The starting design was a 123-residue nanobody against a metal-sulfur cluster biosynthetic enzyme from Pseudomonadota.

Target sequence: MTTAPEPTGRGTLADSVRDSLRAVIDPELGENVVDLGLIYFVAVDDRSTAHVVMTTTTRGCPAVGYLKDGVERAACAVPGVAAAEVAVTYDPPWSPDMMSGPSGQRRPPAKPRFWRPW

Starting nanobody: EVQLVESGGGLVKPGGSLRLSCAASGRTSGNYIMAWFRQAPGKEREFVSAILRGVPPLYADSVKGRFTISRDNAKNSLYLQMNSLRAEDTAVYYCAAANGIGRLLLQDEYDYWGQGTLVTVSS

Predicted complex (target, then binder):
């Protein structure tokens, strides 16, 4: 039994920030930073400051400043967000496996369990 | 799978200090993102602090300058040093971990949570 405490659907503002970041387009690949897996962390604190950690597809990317500024602006554009703090990391380094969609990371199982081993 | 056990909560006067510990056990190899959350009675769970590689630790604005997160990878432990405590810090504090390398982590998407440790700040 490993259940978390009460459901945490109270992250609606953080979810809105994530959705807003889809407007930020990586100029190298032409896809939004969320679907590329460039956003490693989003939280909104009790003072309505968004905290975002992001990366770029390659270390030393010349567009990092453009992307970081875009992420800050997109987060601050969400109603209810008072400020944004954005940091860039390259640990772990980005890889194509981080892109979302059918090959996204873990997804909740939706299949019947009556014959699946997992 | 990872098991998290918090300790160090208790009753303390305003202005006092407490140090929370979170021991991780089980299959703990790999790069887990670890964080502290808290939940006061009748309120939503809220972000307190997180430690990630390659960036300074993250802190909620309300605790910045008073709380310090640290991680001892050799002991698979996470710590939260809480100084200058205020009544508004009263809450159950939870340790959380996610094996979410390259994945966007919203505050409710952590894979593992501890049972919580109660911190009461009261005269």
């Amino acid at each position: 039994m490993t259940t978390a405490p009460e459901p945490t659907g109270r992250g609606t503002l953080a979810d809105s920030v994530r959705d807003s970041l889809r407007a930020v387009i990586d100029p190298e690949l032409g896809e939004n930073v969320v679907d590329l897996g460039l956003i490693y962390f989003v939280a909104v604190d009790d003072r309505s400051t968004a905290h975002v950690v992001m990366t770029t597809t390659t270390r030393g990317c010349p567009a990092v400043g453009y992307l970081k500024d875009g992420v800050e602006r997109a987060a601050c554009a969400v109603p209810g967000v008072a400020a944004a703090e954005v940091a860039v990391t390259y640990d772990p380094p980005w890889s194509p496996d981080m892109m979302s969609g059918p090959s996204g990371q873990r997804r909740p199982p939706a299949k019947p369990r009556f014959w699946r081993p997992w | 799978e990872v098991q998290l056990v918090e300790s160090g909560g208790g009753l303390v006067k305003p202005g006092g200090s407490l140090r929370l510990s979170c021991a991780a056990s089980g299959r703990t190899s790999g790069n887990y993102i670890m964080a502290w959350f808290r939940q006061a009675p009748g309120k939503e769970r809220e972000f307190v602090s997180a430690i990630l590689r390659g960036v300074p630790p993250l802190y909620a604005d309300s605790v910045k300058g008073r709380f310090t997160i640290s991680r001892d990878n050799a002991k698979n432990s996470l710590y939260l040093q809480m100084n200058s405590l205020r009544a508004e810090d009263t809450a159950v504090y939870y340790c959380a971990a996610a094996n979410g390398i390259g994945r966007l982590l919203l505050q409710d998407e952590y894979d593992y949570w501890g049972q919580g440790t109660l911190v009461t700040v009261s005269s």

All structures and outcomes here were computed predictions, with no affinity measured. Numbering runs sequentially along each chain, following no antibody scheme.

The binder lay across the target's strands, with its Phe47, Ala50, Leu52 and Leu58 gathered around target Phe41. CDR3 made a backbone hydrogen bond to target Val42 and reached the helix carrying Ala14 and Arg18. Binder Arg38, Arg53 and Lys64 formed salt bridges with target Asp46, Asp91 and Glu85, respectively. This design was the first baseline, and each mutant was built on and compared with the baseline of the moment.

## Mutant 1

Arginine 103 and leucine 106 were both mutated to tyrosine. The arginine had grazed target Ile39, Tyr40 and Arg106, while the leucine rested on target Ala14 and Arg18. Predicted binding trailed the baseline's by far. No reliable pose emerged, so crowding by the two rings is only a guess.

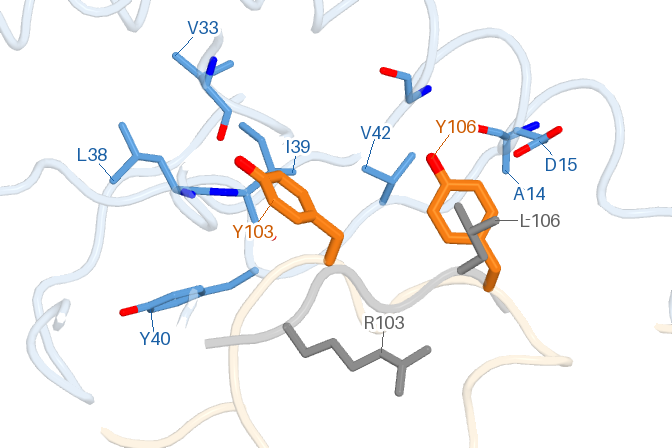
Arginine 103 and leucine 106 to tyrosine, laid onto the baseline pose, with old side chains gray, new ones orange and target residues, including Arg18 and Tyr40, blue. Throughout, dashed lines are the polar contacts of just the one model drawn; the discussion ignores those that don't recur across predictions.

## Mutant 2

The mutations were alanine 50 to valine, against target Phe41, and glycine 102 to leucine, near target Pro92 and Met98. The modelled binder gripped the target worse. Valine kept the Phe41 contact, but the pose shifted, leaving leucine brushing target Arg106 and binder Arg103 against target Met98. The added bulk may have fitted poorly.

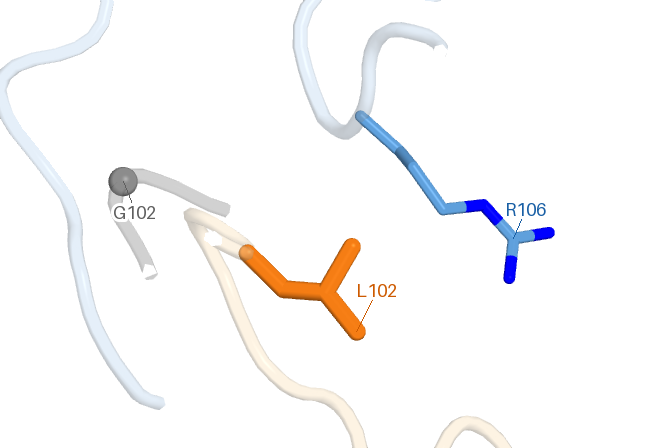
Glycine 102 to leucine beside target Arg106, with the old binder laid onto the new pose.

## Mutant 3

This mutant combined tyrosine 59 to serine, leucine 105 to isoleucine and aspartate 108 to threonine. Tyrosine had skimmed target Asp45 and His51, leucine's backbone had bonded to target Val42, and aspartate had no stable partner. The swaps left a much weaker predicted binder. In a shifted pose, isoleucine touched target Phe41 and Val42 without the backbone bond, whose loss probably mattered.

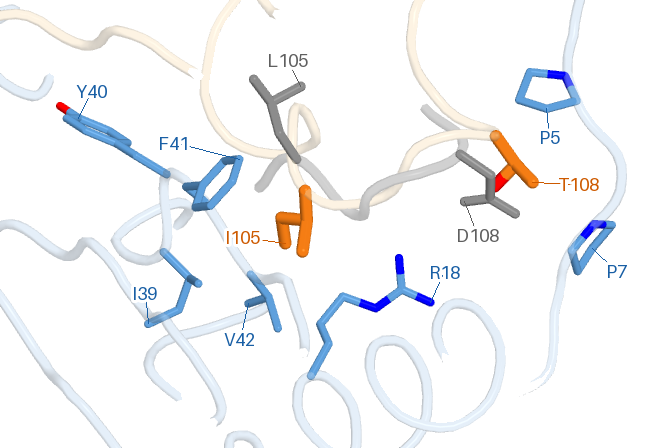
Leucine 105 to isoleucine and aspartate 108 to threonine, with target Pro7, Phe41 and Val42.

## Mutant 4

Isoleucine 33 went to tyrosine, and glycine 102 and arginine 103 both to serine. All had made only glancing contacts, including target Tyr40 and Met98. With these in place, the binder plausibly bound far worse, going by the prediction. It could not be placed confidently, and the old contacts do not explain the drop.

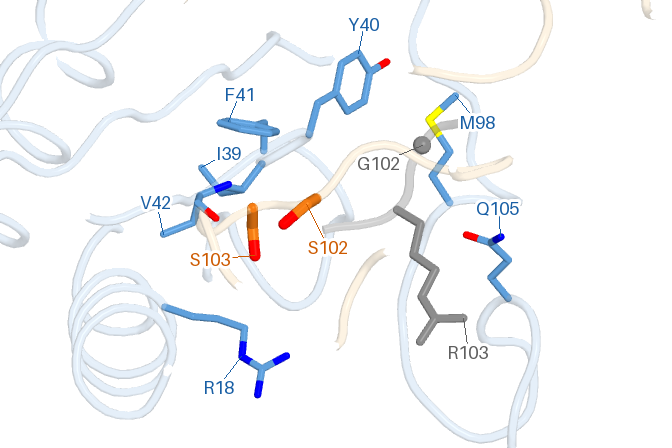
Glycine 102 and arginine 103 to serine, laid onto the baseline pose near target Tyr40 and Met98.

## Mutant 5

Alanine 50 to serine, at target Phe41, came with the peripheral tyrosine 59 to phenylalanine and with leucine 104 to valine. The leucine had spanned target Arg18, Ile39, Phe41 and Val42. The mutant was classed as strongly lowering predicted affinity. The pose shifted, valine reached only Arg18 and Ile39, and serine scarcely met Phe41, suggesting poorer cover of that ring.

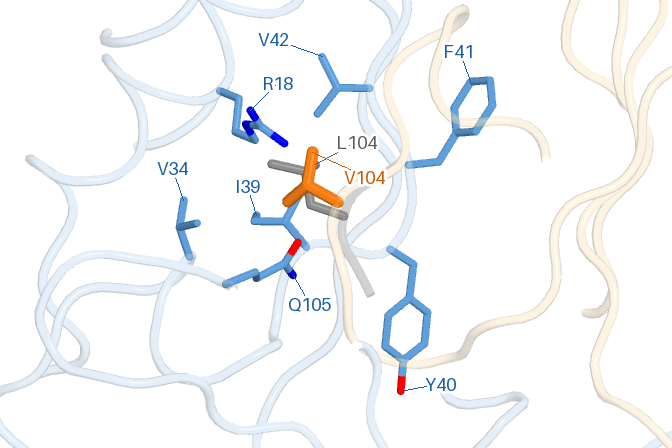
Leucine 104 to valine among target Arg18, Ile39, Phe41 and Val42.

## Mutant 6

In CDR2, glycine 54 to alanine lay near target Val88 and Thr89, and leucine 58 to tyrosine replaced a contact with target Phe41. So mutated, the binder was expected to bind much less strongly. There was no dependable pose to inspect, though a larger, more polar ring might not fit beside Phe41.

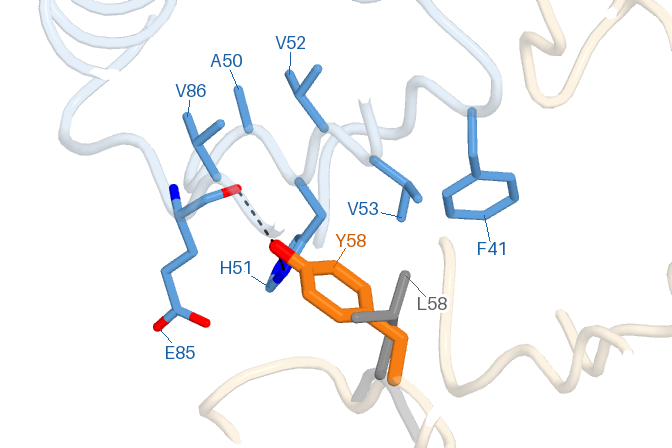
Leucine 58 to tyrosine, with target Phe41, His51 and Val53.

## Mutant 7

Aspartate 108, which had no lasting target contact, was mutated to leucine. Computed binding resembled the baseline's, and the mutation was not kept. The pose shifted, bringing leucine against target Asp15, Arg18 and Val42, and binder Trp113 against target Pro5. The rearrangement may have offset the added packing.

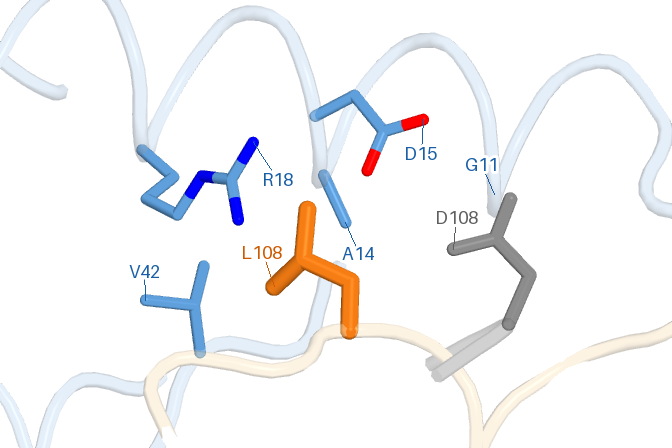
Aspartate 108 to leucine near target Asp15, Arg18 and Val42, with the old binder laid onto the new pose.

## Mutant 8

Glycine 54 to histidine, beside target Val88 and Thr89, was paired with leucine 106 to phenylalanine, on target Ala14 and Arg18. The predicted grip worsened. Histidine hydrogen-bonded to target Asp91 and phenylalanine added target Asp15 as the pose moved. These gains leave the decline unexplained.

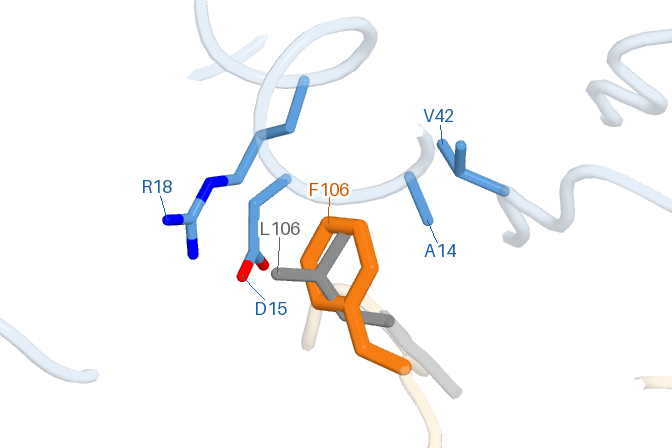
Leucine 106 to phenylalanine against target Ala14, Asp15 and Arg18.

## Mutant 9

Asparagine 31 to isoleucine changed a CDR1 residue with no steady partner. Leucine 104 to threonine changed the side chain lying on target Arg18, Ile39, Phe41 and Val42. The swaps left a stronger predicted binder, which became the baseline.

Threonine still touched Arg18 and Ile39, hydrogen-bonded to the Ile39 backbone, and bonded through its own backbone to target Arg106. Binder Ile31 and Met34 met target Trp118, and binder Arg53 met target Trp115, although binder Ala50 left Phe41. Either the new hydrogen bonds or burial of the tail tryptophans could account for the gain.

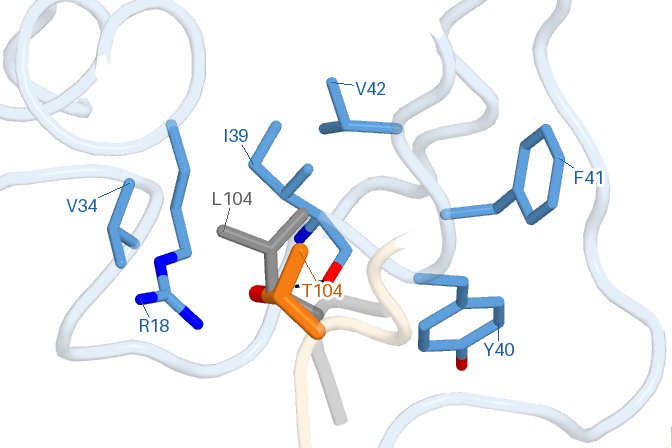
Leucine 104 to threonine, with target Arg18, Ile39 and Phe41.

## Mutant 10

The mutations were threonine 28 to methionine, leucine 105 to valine and leucine 106 to tyrosine. Threonine had grazed target Trp118, position 105 had paired with the backbone of target Tyr40 and Val42, and 106 had lain on the helix. The prediction suggested far worse binding. The binder docked differently, with valine on target Phe41 and Ala43 and tyrosine on target Gly11. As with isoleucine at 105, the backbone pairing vanished, hinting that beta-branching suited this position poorly.

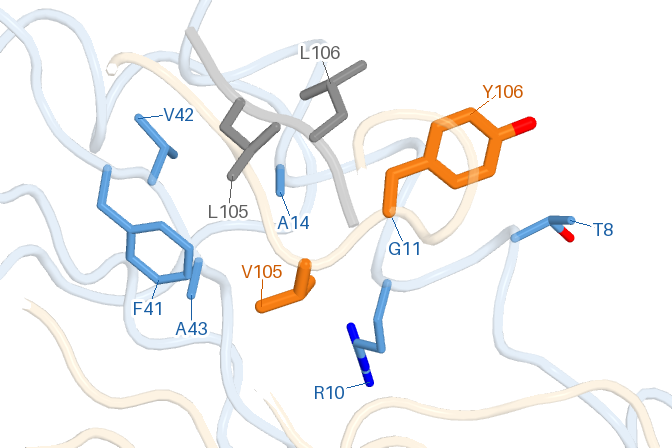
Leucine 105 to valine and leucine 106 to tyrosine near target Gly11, Phe41 and Ala43, with the old binder laid onto the new pose.

## Mutant 11

Isoleucine 101 went to methionine and glutamine 107 to phenylalanine. Isoleucine had touched target Pro92 and Trp115. Glutamine had nestled against target Arg10, Gly11 and Ala43, with hydrogen bonds to the Val42 and Val44 backbones. The pair was rated affinity-lowering in the model. Methionine traded Trp115 for target Met98, phenylalanine merely brushed Val42, and packing on the tail tryptophans was lost. A rigid ring probably could not follow glutamine's path.

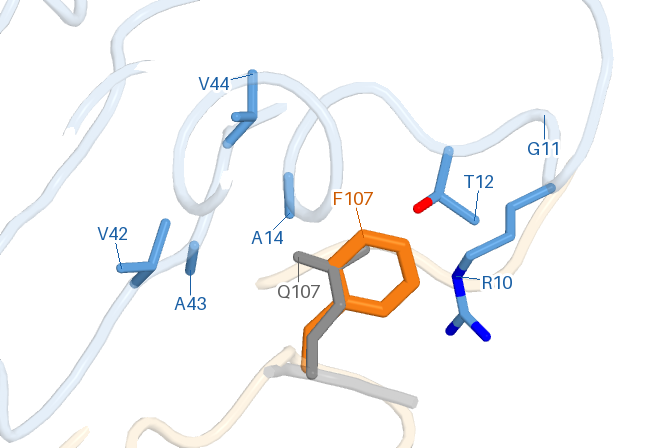
Glutamine 107 to phenylalanine, with target Arg10, Gly11, Val42 and Val44.

## Mutant 12

Arginine 53 to tryptophan came with tyrosine 59 to tryptophan and glutamate 109 to glutamine. Only the arginine had been closely engaged, lying against target Asp91 and Trp115 and hydrogen-bonding with target Thr89 and Arg116. This binder was predicted to bind far less strongly. No trustworthy pose was found, but removing the positive charge beside Asp91 may have contributed.

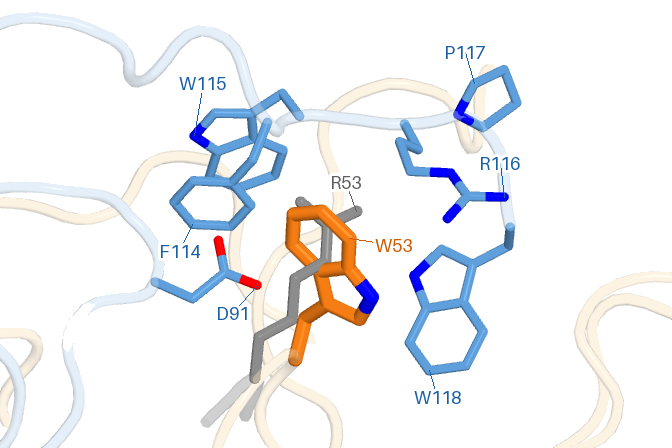
Arginine 53 to tryptophan, with target Asp91, Trp115 and Arg116.

## Mutant 13

This mutant took arginine 53 to tyrosine at target Asp91, the lightly engaged arginine 103 to lysine, and leucine 106 to alanine at target Ala14, Asp15 and Arg18. Modelled binding fell far behind the baseline's. In a different pose, tyrosine lay on target Asp91 and Pro92, lysine's backbone paired with target Val42, and alanine hardly reached target Gly11. Losing leucine's hold on the helix may have let CDR3 slip.

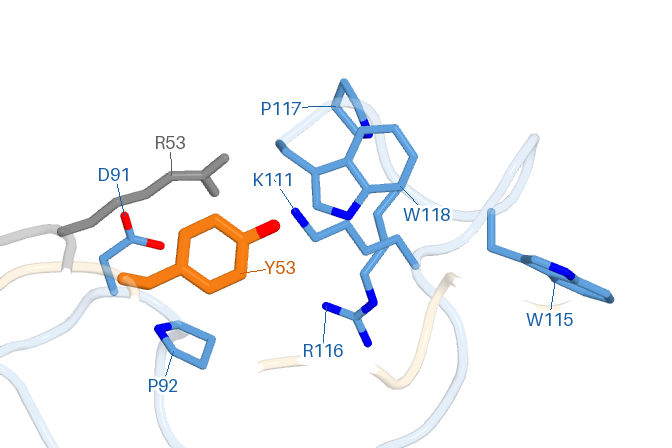
Arginine 53 to tyrosine, with target Asp91, Pro92 and Trp115.

## Mutant 14

Serine 29 to proline, near target Trp118, joined arginine 53 to lysine, at target Asp91 and Arg116, and isoleucine 101 to threonine, at target Pro92 and Trp115. The computed grip was worse. Proline only skimmed the tail. Lysine kept the bond to target Thr89 and formed a salt bridge with Asp91 but lost Arg116, while threonine held no steady contact. Keeping the charge apparently could not make up for the lost contacts.

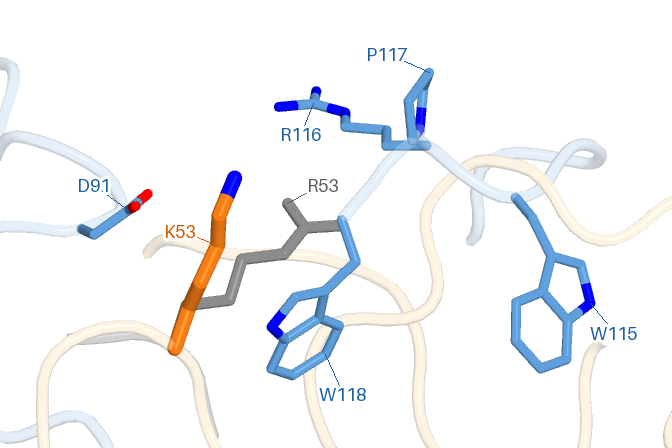
Arginine 53 to lysine, with target Asp91, Arg116 and Trp118.

## Mutant 15

The mutations were threonine 104 to isoleucine, leucine 105 to tyrosine and tyrosine 110 to leucine. Threonine had hydrogen-bonded to target Ile39 and Arg106, leucine had paired with target Tyr40 and Val42, and tyrosine had grazed target Phe41. The swaps gave a stronger binder in the prediction, and all were carried into the baseline.

In a shifted pose, isoleucine packed against target Arg18, Val34 and Ile39, tyrosine kept the backbone pairing, and position 110 stayed marginal. Threonine's hydrogen bonds and the packing on target Trp118 disappeared, so neither seemed essential. Better hydrophobic fit at 104 may have helped, though no mutation was tested alone.

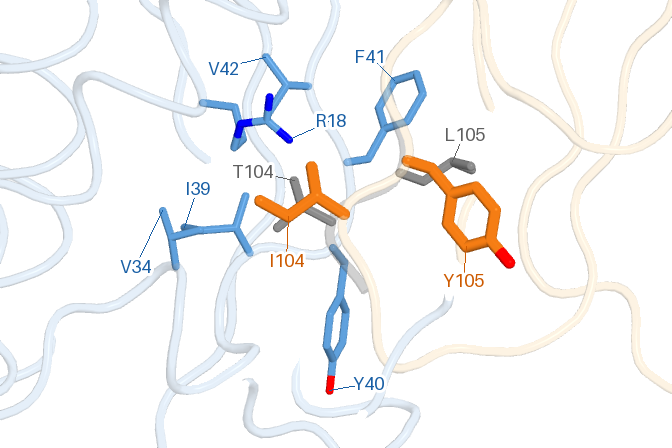
Threonine 104 to isoleucine and leucine 105 to tyrosine, with target Val34, Ile39, Tyr40 and Val42.

## Mutant 16

Glutamine 107 was mutated to methionine. It had touched target Ala43 and bonded to the backbones of target Val42 and Val44. With this single mutation, the binder was expected to bind more strongly, and it became the baseline. Methionine kept the Val42 bond and packed against target Arg10, Gly11, Ala14, Ala43 and Val44, while binder Leu106 gave up Ala14. A flexible, nonpolar chain filling the space between helix and strand likely outweighed the lost Val44 hydrogen bond.

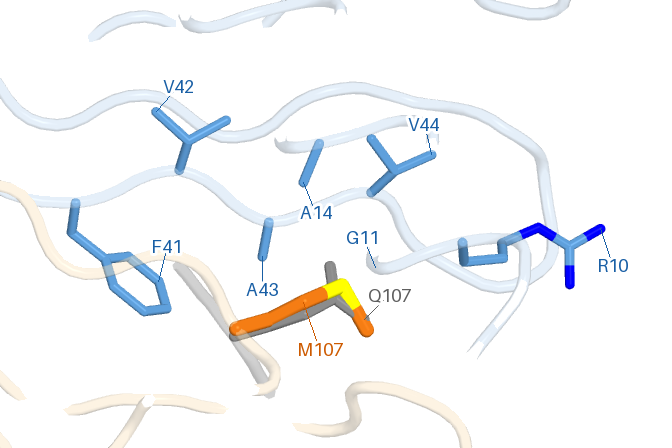
Glutamine 107 to methionine among target Arg10, Gly11, Ala14, Ala43 and Val44.

## The resulting design

Mutant 16 was the best overall, with predicted binding far better than the start's. It carried asparagine 31 to isoleucine, leucine 104 to isoleucine, leucine 105 to tyrosine, glutamine 107 to methionine and tyrosine 110 to leucine, and its interface was confidently modelled.

Final sequence: EVQLVESGGGLVKPGGSLRLSCAASGRTSGIYIMAWFRQAPGKEREFVSAILRGVPPLYADSVKGRFTISRDNAKNSLYLQMNSLRAEDTAVYYCAAANGIGRIYLMDELDYWGQGTLVTVSS

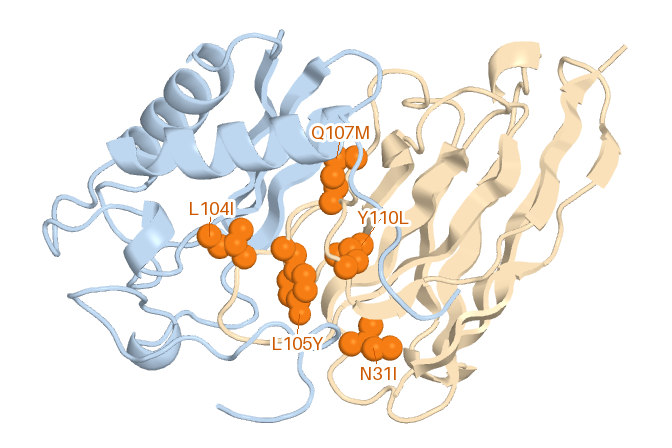
The final complex, with the target pale blue, the binder pale orange and side chains differing from the start as orange spheres.

## What this target wants

The predictions favored a CDR3 paired with the backbone of target Tyr40 and Val42 through binder positions 105 and 107. Leucine or tyrosine at 105 preserved that pairing, whereas mutants with valine or isoleucine lost it. The clearest preference, isolated by a single mutation, was for flexible, nonpolar methionine at 107. Alongside it, the best design placed isoleucine at 104 against target Arg18 and Ile39, and leucine at 106 against the helix.

Elsewhere, the favored designs kept binder Phe47 and Leu58 on target Phe41, and binder Arg53 beside target Asp91. The framework salt bridges were present at both start and finish but were never tested.

The predictions disfavored mutants with rings at 58, 106 or 107, alanine at 106, or replacements for binder Arg53, Gly54 or Gly102. Those mutations all came in combinations, so none can be blamed alone.